# Side-chain replacements in a minibinder against DmX-like protein 2

The target is DmX-like protein 2 from Elateroidea.

Target sequence: MCNTGHSSESKNVCIWDSILPHGKALVASFTCHEQGASSLVYAPQHQVLVSTGKKGDVCVIDIRTRGIRHRFQAHESAVKCVAIEPHEEYFATGSADGDIKIWGVSVPTVLLSLPAEHARSSFFKNIGQGVTQLHIDSCGRLFSCGADGSMKVRQLPNRETLLNH

Starting minibinder: DSRLLKRINVAALASSITESLAPDKSQTVEFKVDGDSYRLSIRQISEDEDFATFDVVLRDADTDEEILRFTYIYPLPPN

In silico complex, binder last:
Amino acid sequence: MCNTGHSSESKNVCIWDSILPHGKALVASFTCHEQGASSLVYAPQHQVLVSTGKKGDVCVIDIRTRGIRHRFQAHESAVKCVAIEPHEEYFATGSADGDIKIWGVSVPTVLLSLPAEHARSSFFKNIGQGVTQLHIDSCGRLFSCGADGSMKVRQLPNRETLLNH
Amino acid sequence: DSRLLKRINVAALASSITESLAPDKSQTVEFKVDGDSYRLSIRQISEDEDFATFDVVLRDADTDEEILRFTYIYPLPPN
């Protein structure tokens, strides 16, 4: 059984085997985000890890080859959250600016851009900025929460339309 | 987060009801789950050529307490 996570070391995305003894559990590590990692999601069916960075960057890792498959700039501000749909064919990123973008897992292309889906800044001092939480269900509904506590549910185009665009 | 998951489950149920009933711009529906009564209020707040947007509020039907509110955004058929 493998676990994944972020580290403050120079290799800031790590994969551990939770069955191995302490000290031998580290299976792989990567330097993905020069200015800090923010969020990640694991796709066990396709053996892919999607990691996001505080400078708007995304790193897609192939766990089987232990290599970086794609690296790209997704947003101009921090990626705050990431969610992958249950079939692992596309994923969503939400930024501190309140933008949401949908990406292909296999090809690093934007499938849909949702600018200003949530407020850029909270009018409450103790709440963060932009898109704070994301989820995609099996029906293609995108659930998103903003820093102001608002929630939106957006029905995405069907998978065939998204992926063939 | 179990709190987020509960909100998602409720929002998904409310979205499914909204999709089934939204031939009209505003509707109120009552239903029961495990003996508890709920009232779902659906109000269209805007529409452009691509999307219809709804304000959806779920309330306890007995106490009228607001349990959850969200914006539902649904794509319109192409012209």

All structures and effects described here come from prediction rather than measurement, and real binding may differ.

## The first helix and the fourth strand

Trial 1 makes two replacements in the binder's first helix: L to I at position 4 and I to T at position 8. L4 rests against the target's Q133, and I8 against its H135 and F143. The pair is predicted to diminish binding, so the starting design remains the incumbent, the best design so far. The variant has no reliable placement on the target. Threonine may be too polar beside F143, although the altered branching at position 4 could also matter.

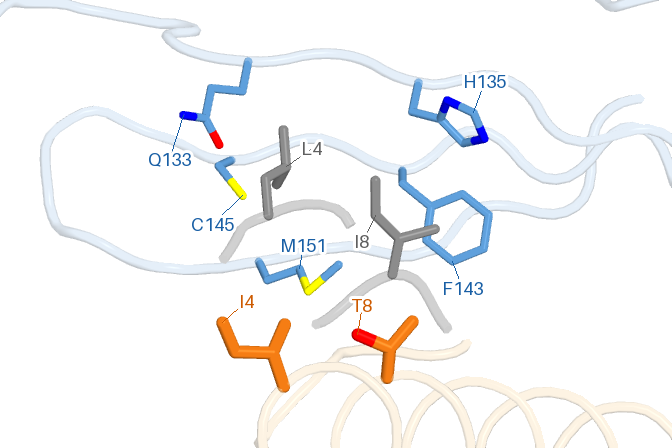
L to I at position 4 and I to T at position 8, overlaid on the earlier pose near target Q133, H135 and F143, with old side chains gray, new ones orange and target residues blue. Dashes in these pictures mark polar contacts in a single prediction; the text counts only contacts that most of the models share.

Trial 2 changes D to Q at position 1 and F to I at position 51. The binder's D1 has no lasting target contact, and F51, in the third strand, only grazes the target's R154. These replacements are predicted to be harmful and are dropped. The binding mode becomes uncertain, which such marginal contacts do not explain.

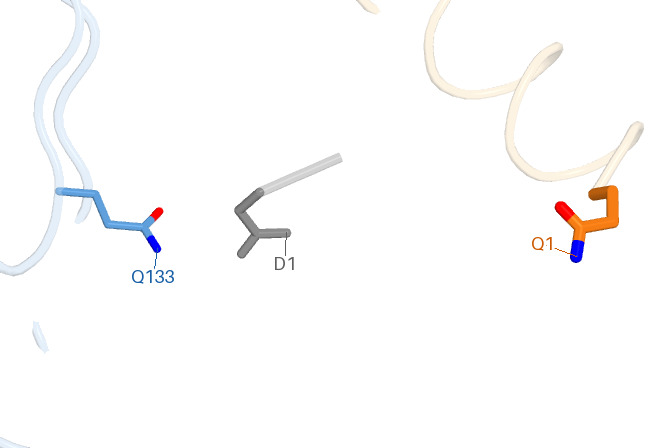
D to Q at position 1, overlaid on the earlier pose near target Q133.

In trial 3, the sole replacement is T to V at position 71. T71 lies in the binder's fourth strand, which pairs with a target strand, and its backbone hydrogen-bonds to those of the target's M151 and V153. Valine is predicted to diminish binding, and the incumbent stays. No dependable pose emerges. Valine has nearly the shape of threonine and suits strands well, so the loss of a polar group is the likelier cause.

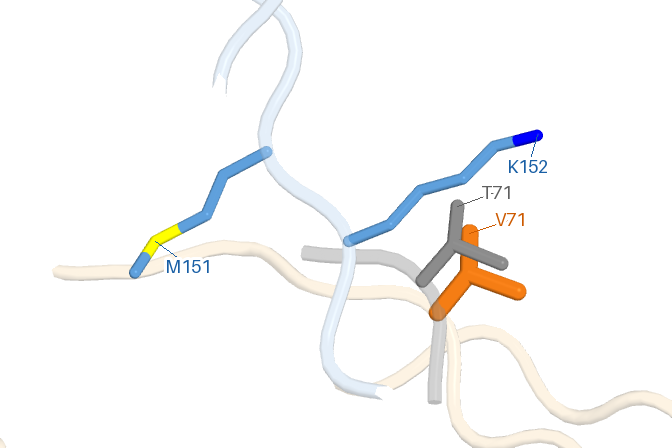
T to V at position 71, overlaid on the earlier pose beside target M151 and K152.

Trial 4 returns to the helix with S to F at position 16, where serine hydrogen-bonds to the target's R141. The replacement is predicted to be harmful and is not kept. The complex is no longer well defined, plausibly because a bulky ring cannot accept the hydrogen bond that arginine offers.

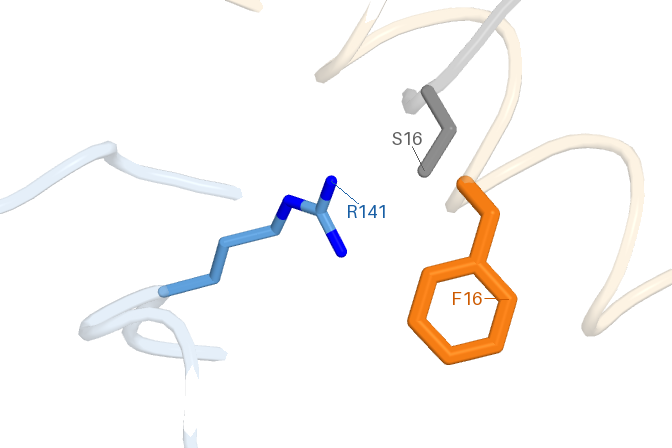
S to F at position 16, overlaid on the earlier pose beside target R141.

Trial 5 combines A to K at position 12 with E to Y at position 19. On the helix, A12 sits against the target's F143, and E19 forms a salt bridge with its R141. Together they are predicted to diminish binding, leaving the incumbent in place. The variant finds no settled position. Lysine may crowd F143, and removing an acid while adding a base probably suits the surroundings of R141 poorly.

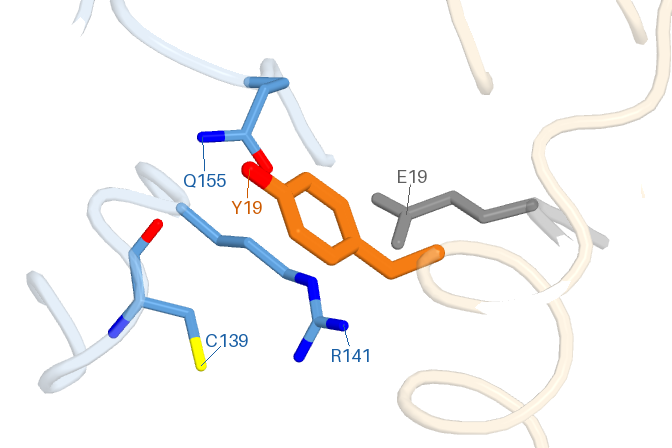
E to Y at position 19, overlaid on the earlier pose near target C139, R141 and Q155.

## The strand pairing and the start of the helix

Trial 6 tests T to E at position 71, where threonine makes the backbone hydrogen bonds to the target's M151 and V153. This replacement is predicted to boost binding, and the variant becomes the incumbent. The backbone bonds persist, and E71 now also lies against the target's K152. A long acidic side chain is a natural neighbor for lysine, and the contrast with valine suggests that this position prefers polarity to a hydrophobic surface.

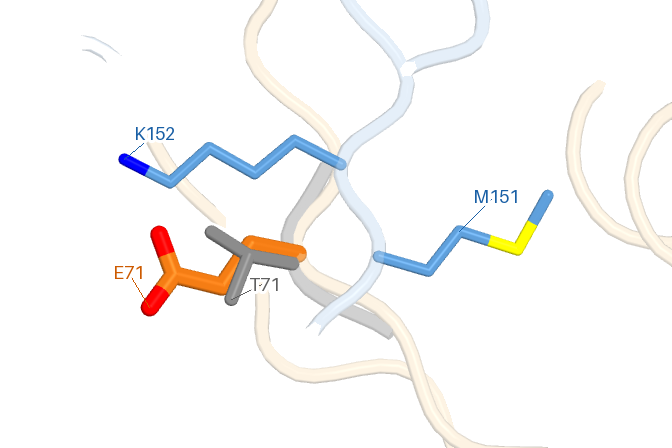
T to E at position 71, with target M151 and K152.

Trial 7 changes L to F at position 4, where the binder's leucine touches only the target's Q133. Phenylalanine is predicted to be helpful and joins E71 in the incumbent. F4 reaches the target's Q133, L134, H135 and C145, while at the other end of the interface the binder's Y74 loses contact with the target's Q155. The broad ring appears to cover a patch that leucine leaves partly bare.

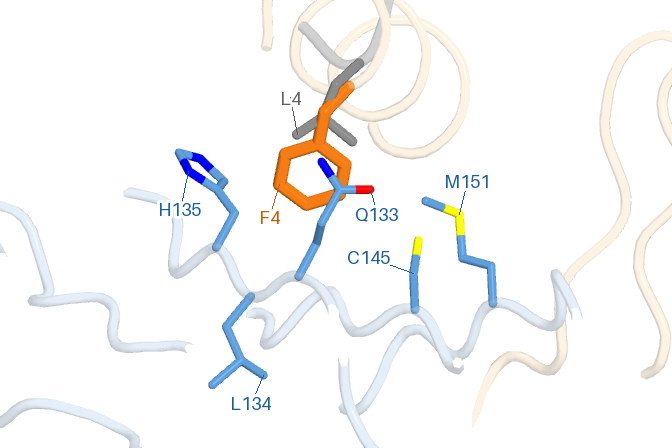
L to F at position 4, with target Q133, L134, H135 and C145.

Trial 8 carries three replacements: R to N at position 7, E to F at position 71 and P to A at position 75. The binder's R7 leans on the target's M151, E71 pairs with the target strand and touches K152, and P75 meets Q155. The set is predicted to diminish binding sharply and is discarded. No trustworthy pose remains. A second hydrophobic residue at 71 fits the pattern seen with valine, but shortening the side chain at 7 or removing the rigid proline could matter as much.

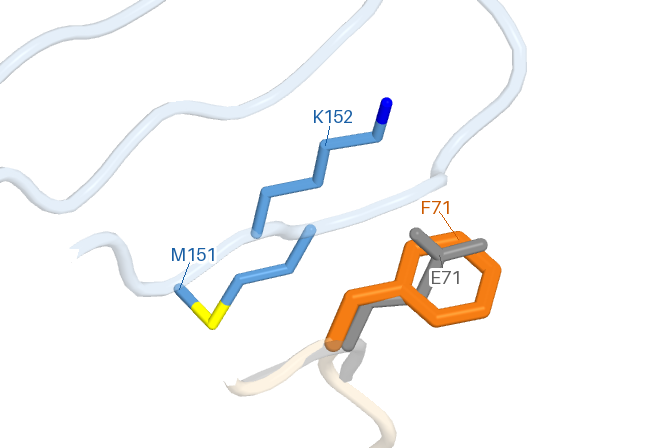
E to F at position 71, overlaid on the earlier pose beside target M151 and K152.

In trial 9, the replacements are F to W at position 4 and Y to H at position 72. F4 covers the target patch around H135, and Y72, in the fourth strand, contacts the target's V153. The pair is predicted to be very harmful, and both old residues stay. The binder cannot be placed with confidence. Tryptophan may be too large for the patch, or histidine too polar a partner for valine.

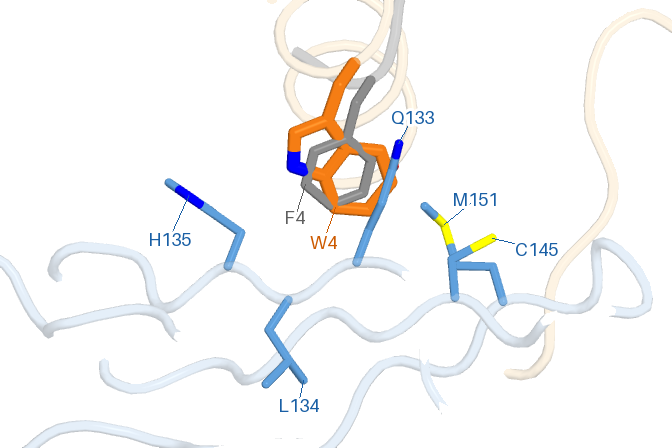
F to W at position 4, with target Q133, L134, H135 and C145.

## The hydrophobic center and its charged edge

Trial 10 pairs I to V at position 8 with S to D at position 16. The binder's I8 touches the target's H135 and F143, and S16 hydrogen-bonds to its R141. The combination is predicted to boost binding, and both replacements enter the incumbent. V8 keeps the same partners, D16 forms a salt bridge with R141, and the binder's Y74 regains the target's Q155. Charge pairing is an appealing explanation, consistent with the result for phenylalanine at 16, but its share cannot be separated from valine's.

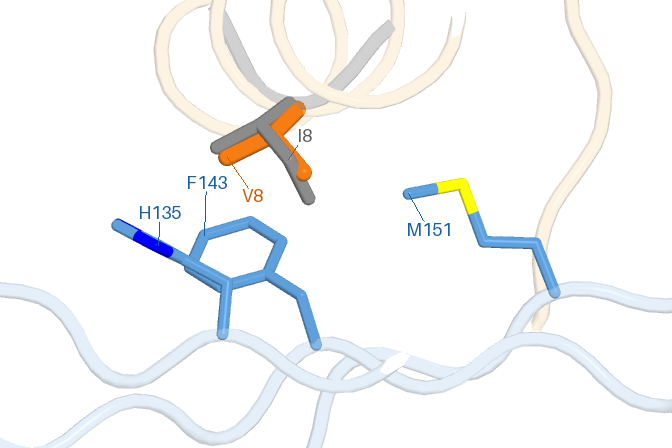
I to V at position 8, with target H135, F143 and M151.

Trial 11 changes F to M at position 31, a site in the binder's first strand with no regular target contact. The replacement is predicted to be harmless but brings no clear gain, so the incumbent keeps F31. Methionine makes no lasting contact either, and one hydrophobic residue presumably stands in for another away from the interface.

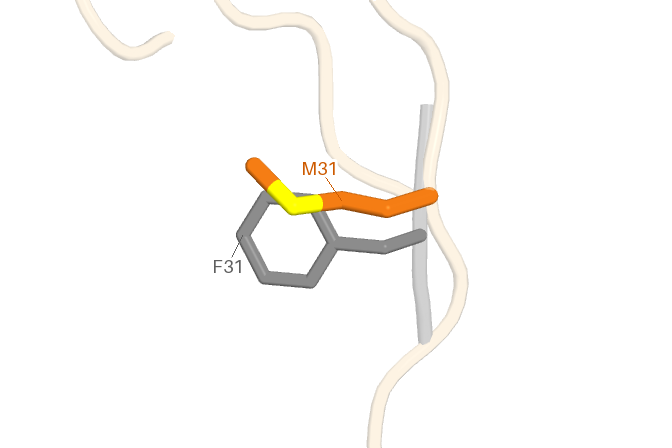
F to M at position 31, with no target residue close enough to be drawn.

Trial 12 introduces E to Q at position 19, L to M at position 68 and F to M at position 70. The binder's E19 is salt-bridged to the target's R141. In the fourth strand, L68 brushes the target's M151, and F70 lies against M151 and V153. These replacements are predicted to diminish binding greatly, and none is retained. The pose becomes unreliable. Flexible methionine may fill the hydrophobic center less well than a rigid ring, and the lost charge may add to the cost.

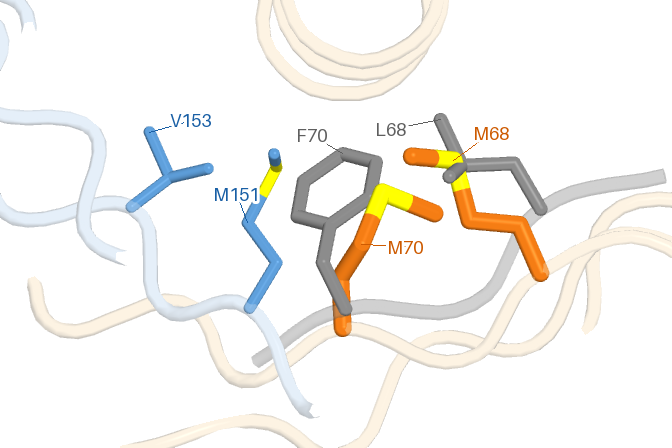
L to M at position 68 and F to M at position 70, with target M151 and V153.

Trial 13 revisits two of those sites with E to D at position 19 and F to Y at position 70, whose target partners are again R141 and the M151 and V153 pair. The result is predicted to be very harmful, and the incumbent stands. Although the charge and the ring are both preserved, no convincing pose results. Tyrosine may push a hydroxyl into a nonpolar space, or the shorter acid may fit poorly. Because both trials alter 19 and 70 together, neither position can be singled out.

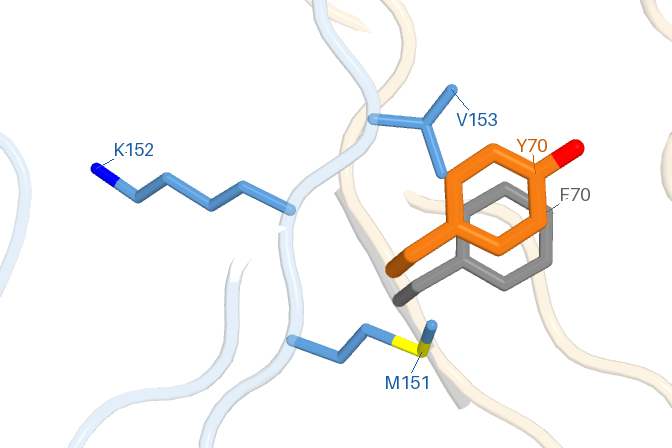
F to Y at position 70, overlaid on the earlier pose near target M151, K152 and V153.

## The ends of the interface and the surrounding scaffold

Trial 14 makes the replacements F to Q at position 4, V to L at position 8 and Y to F at position 72. On the target, F4 covers Q133, L134, H135 and C145, V8 meets H135 and F143, and Y72 meets V153. The trio is predicted to diminish binding substantially and is set aside. L8 and F72 keep the old partners, whereas Q4 makes only a hydrogen bond to Q133. This suggests that a polar bond is a poor exchange for the ring's broad coverage, though the other two replacements may contribute.

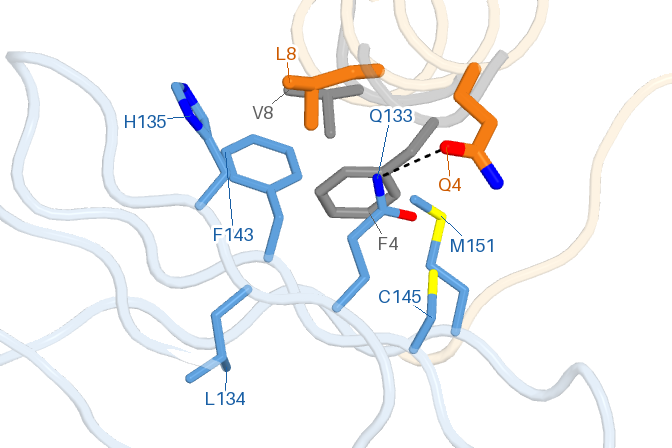
F to Q at position 4 and V to L at position 8, with target Q133, L134, H135, F143 and C145.

Trial 15 changes D to S at position 1, A to L at position 22 and S to E at position 26. The binder's D1 now just skims the target's Q133, while A22, in a loop, and S26, in the first strand, have no consistent target contact. The group is predicted to be helpful, and all three pass into the incumbent. None of the new residues holds a target contact, so the contacts leave the gain unexplained.

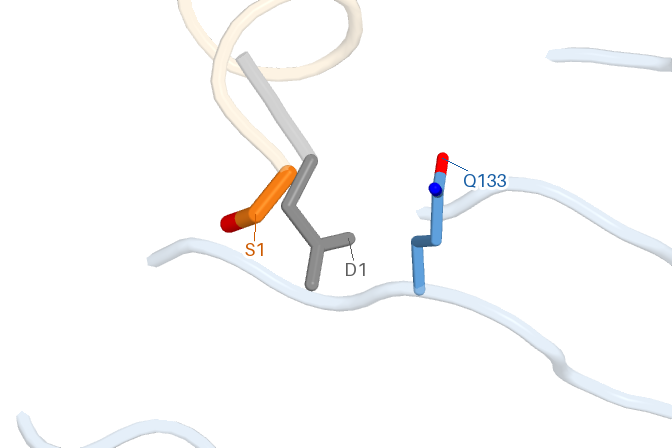
D to S at position 1, near target Q133.

Trial 16 alters both ends of the interface, with F to R at position 4 and P to D at position 75. F4 occupies the target patch around H135, and P75 rests on the target's Q155. Together these are predicted to diminish binding severely, and the incumbent is unchanged. The variant lacks a well-defined pose. Both replacements put a charge where a nonpolar ring sits against the target, and either could be costly.

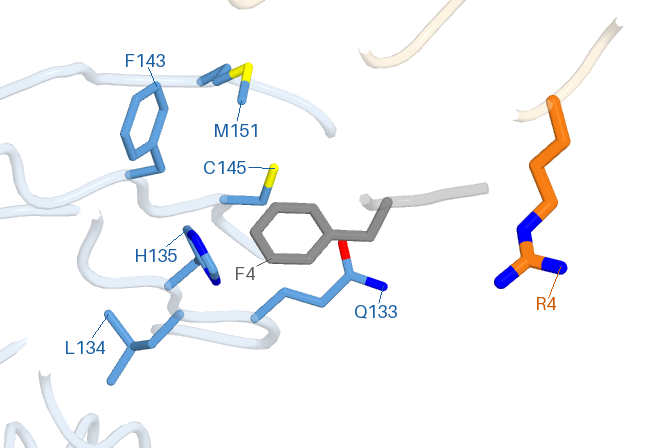
F to R at position 4, overlaid on the earlier pose near target Q133, L134, H135 and C145.

Trial 17 comprises F to L at position 4, D to Y at position 16 and I to E at position 73. F4 covers its usual patch, and D16 pairs with the target's R141. I73 lies against the target's K152 and R154 and makes backbone hydrogen bonds to V153 and Q155. The combination is predicted to be very harmful and is not carried forward. Its placement is again uncertain. Leucine reverses the gain of trial 7, and tyrosine removes a salt bridge. Glutamate might seem suited to two basic neighbors, but any benefit is hidden here, and it is a weaker strand former than isoleucine.

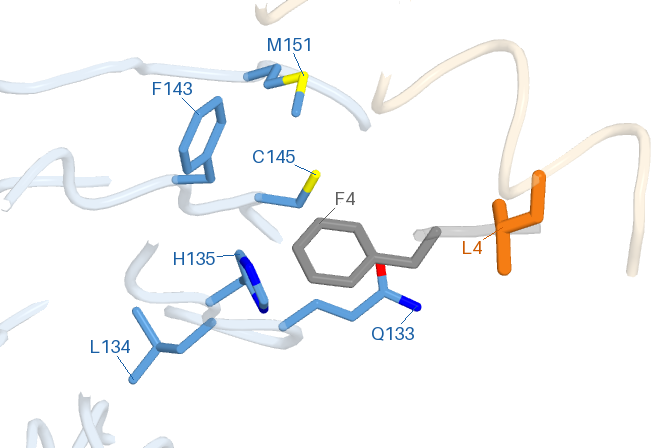
F to L at position 4, overlaid on the earlier pose near target Q133, L134, H135 and C145.

Trial 18 changes R to K at position 43 and Y to T at position 74. The binder's R43, in the second strand, has no stable target contact, while Y74 leans on the target's Q155. The pair is predicted to boost binding and gives a new incumbent. K43 also makes no lasting contact, and T74 only grazes Q155. The binder's S15 and E19 both lose contact with the target's R141, which for E19 means losing a salt bridge. These losses do not account for the gain, although threonine's preference for strands might help.

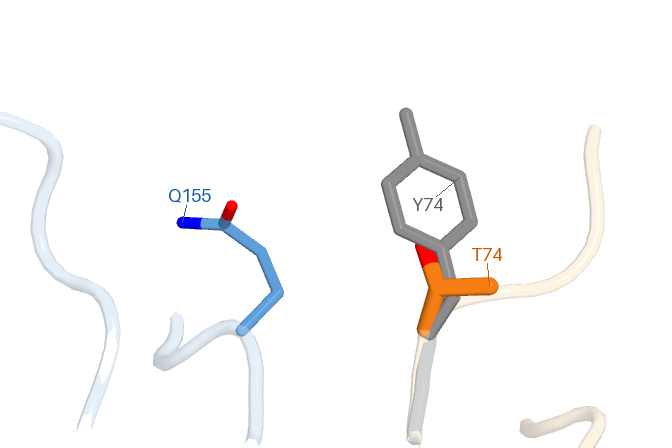
Y to T at position 74, with target Q155.

## The whole interface

The design from trial 18 is the best overall. It has a confidently modelled interface and is predicted to bind far better than the starting design. It differs from the start by S1, F4, V8, D16, L22, E26, K43, E71 and T74.

Final minibinder: SSRFLKRVNVAALASDITESLLPDKEQTVEFKVDGDSYRLSIKQISEDEDFATFDVVLRDADTDEEILRFEYITPLPPN

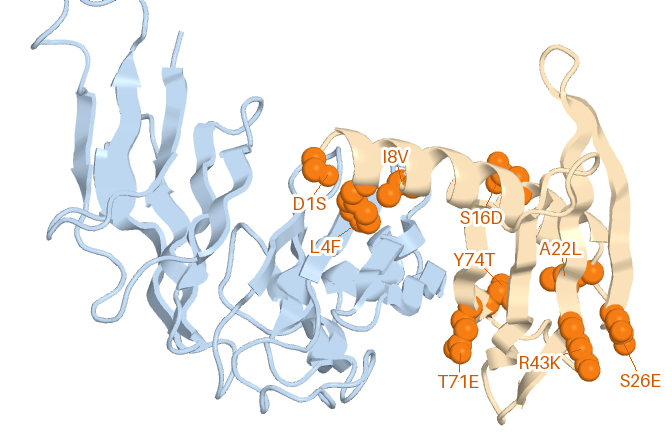
The final complex, with the target pale blue, the binder pale orange and the side chains that differ from the start as orange spheres.

The predictions favor a binder that pairs a strand with the target and lays a helix beside it. In the strand, binder positions 71 and 73 make backbone hydrogen bonds to the target's M151, V153 and Q155. Position 71 does best with glutamate, which in the final design forms a salt bridge with the target's K152. The binder's F70 and Y72 cover the target's M151 and V153, I73 lies along K152 and R154, and P75 meets Q155. These four are worth keeping, although each is replaced only alongside other changes.

On the helix, the predictions favor phenylalanine at position 4, spread over the target's Q133, L134, H135 and C145, with the binder's L5 also touching H135. Compact nonpolar residues at 8, 11 and 12 fit around the target's F143. Aspartate at 16 supplies a partner for the target's R141, while the salt bridge from binder position 19 appears dispensable in the final design.

The clearest things to avoid are hydrophobic residues at binder positions 71 and 16, beside the target's K152 and R141. With less certainty, since the evidence comes from combined replacements, the predictions also disfavor polar, charged or oversized residues at position 4 and substitutes for phenylalanine at 70.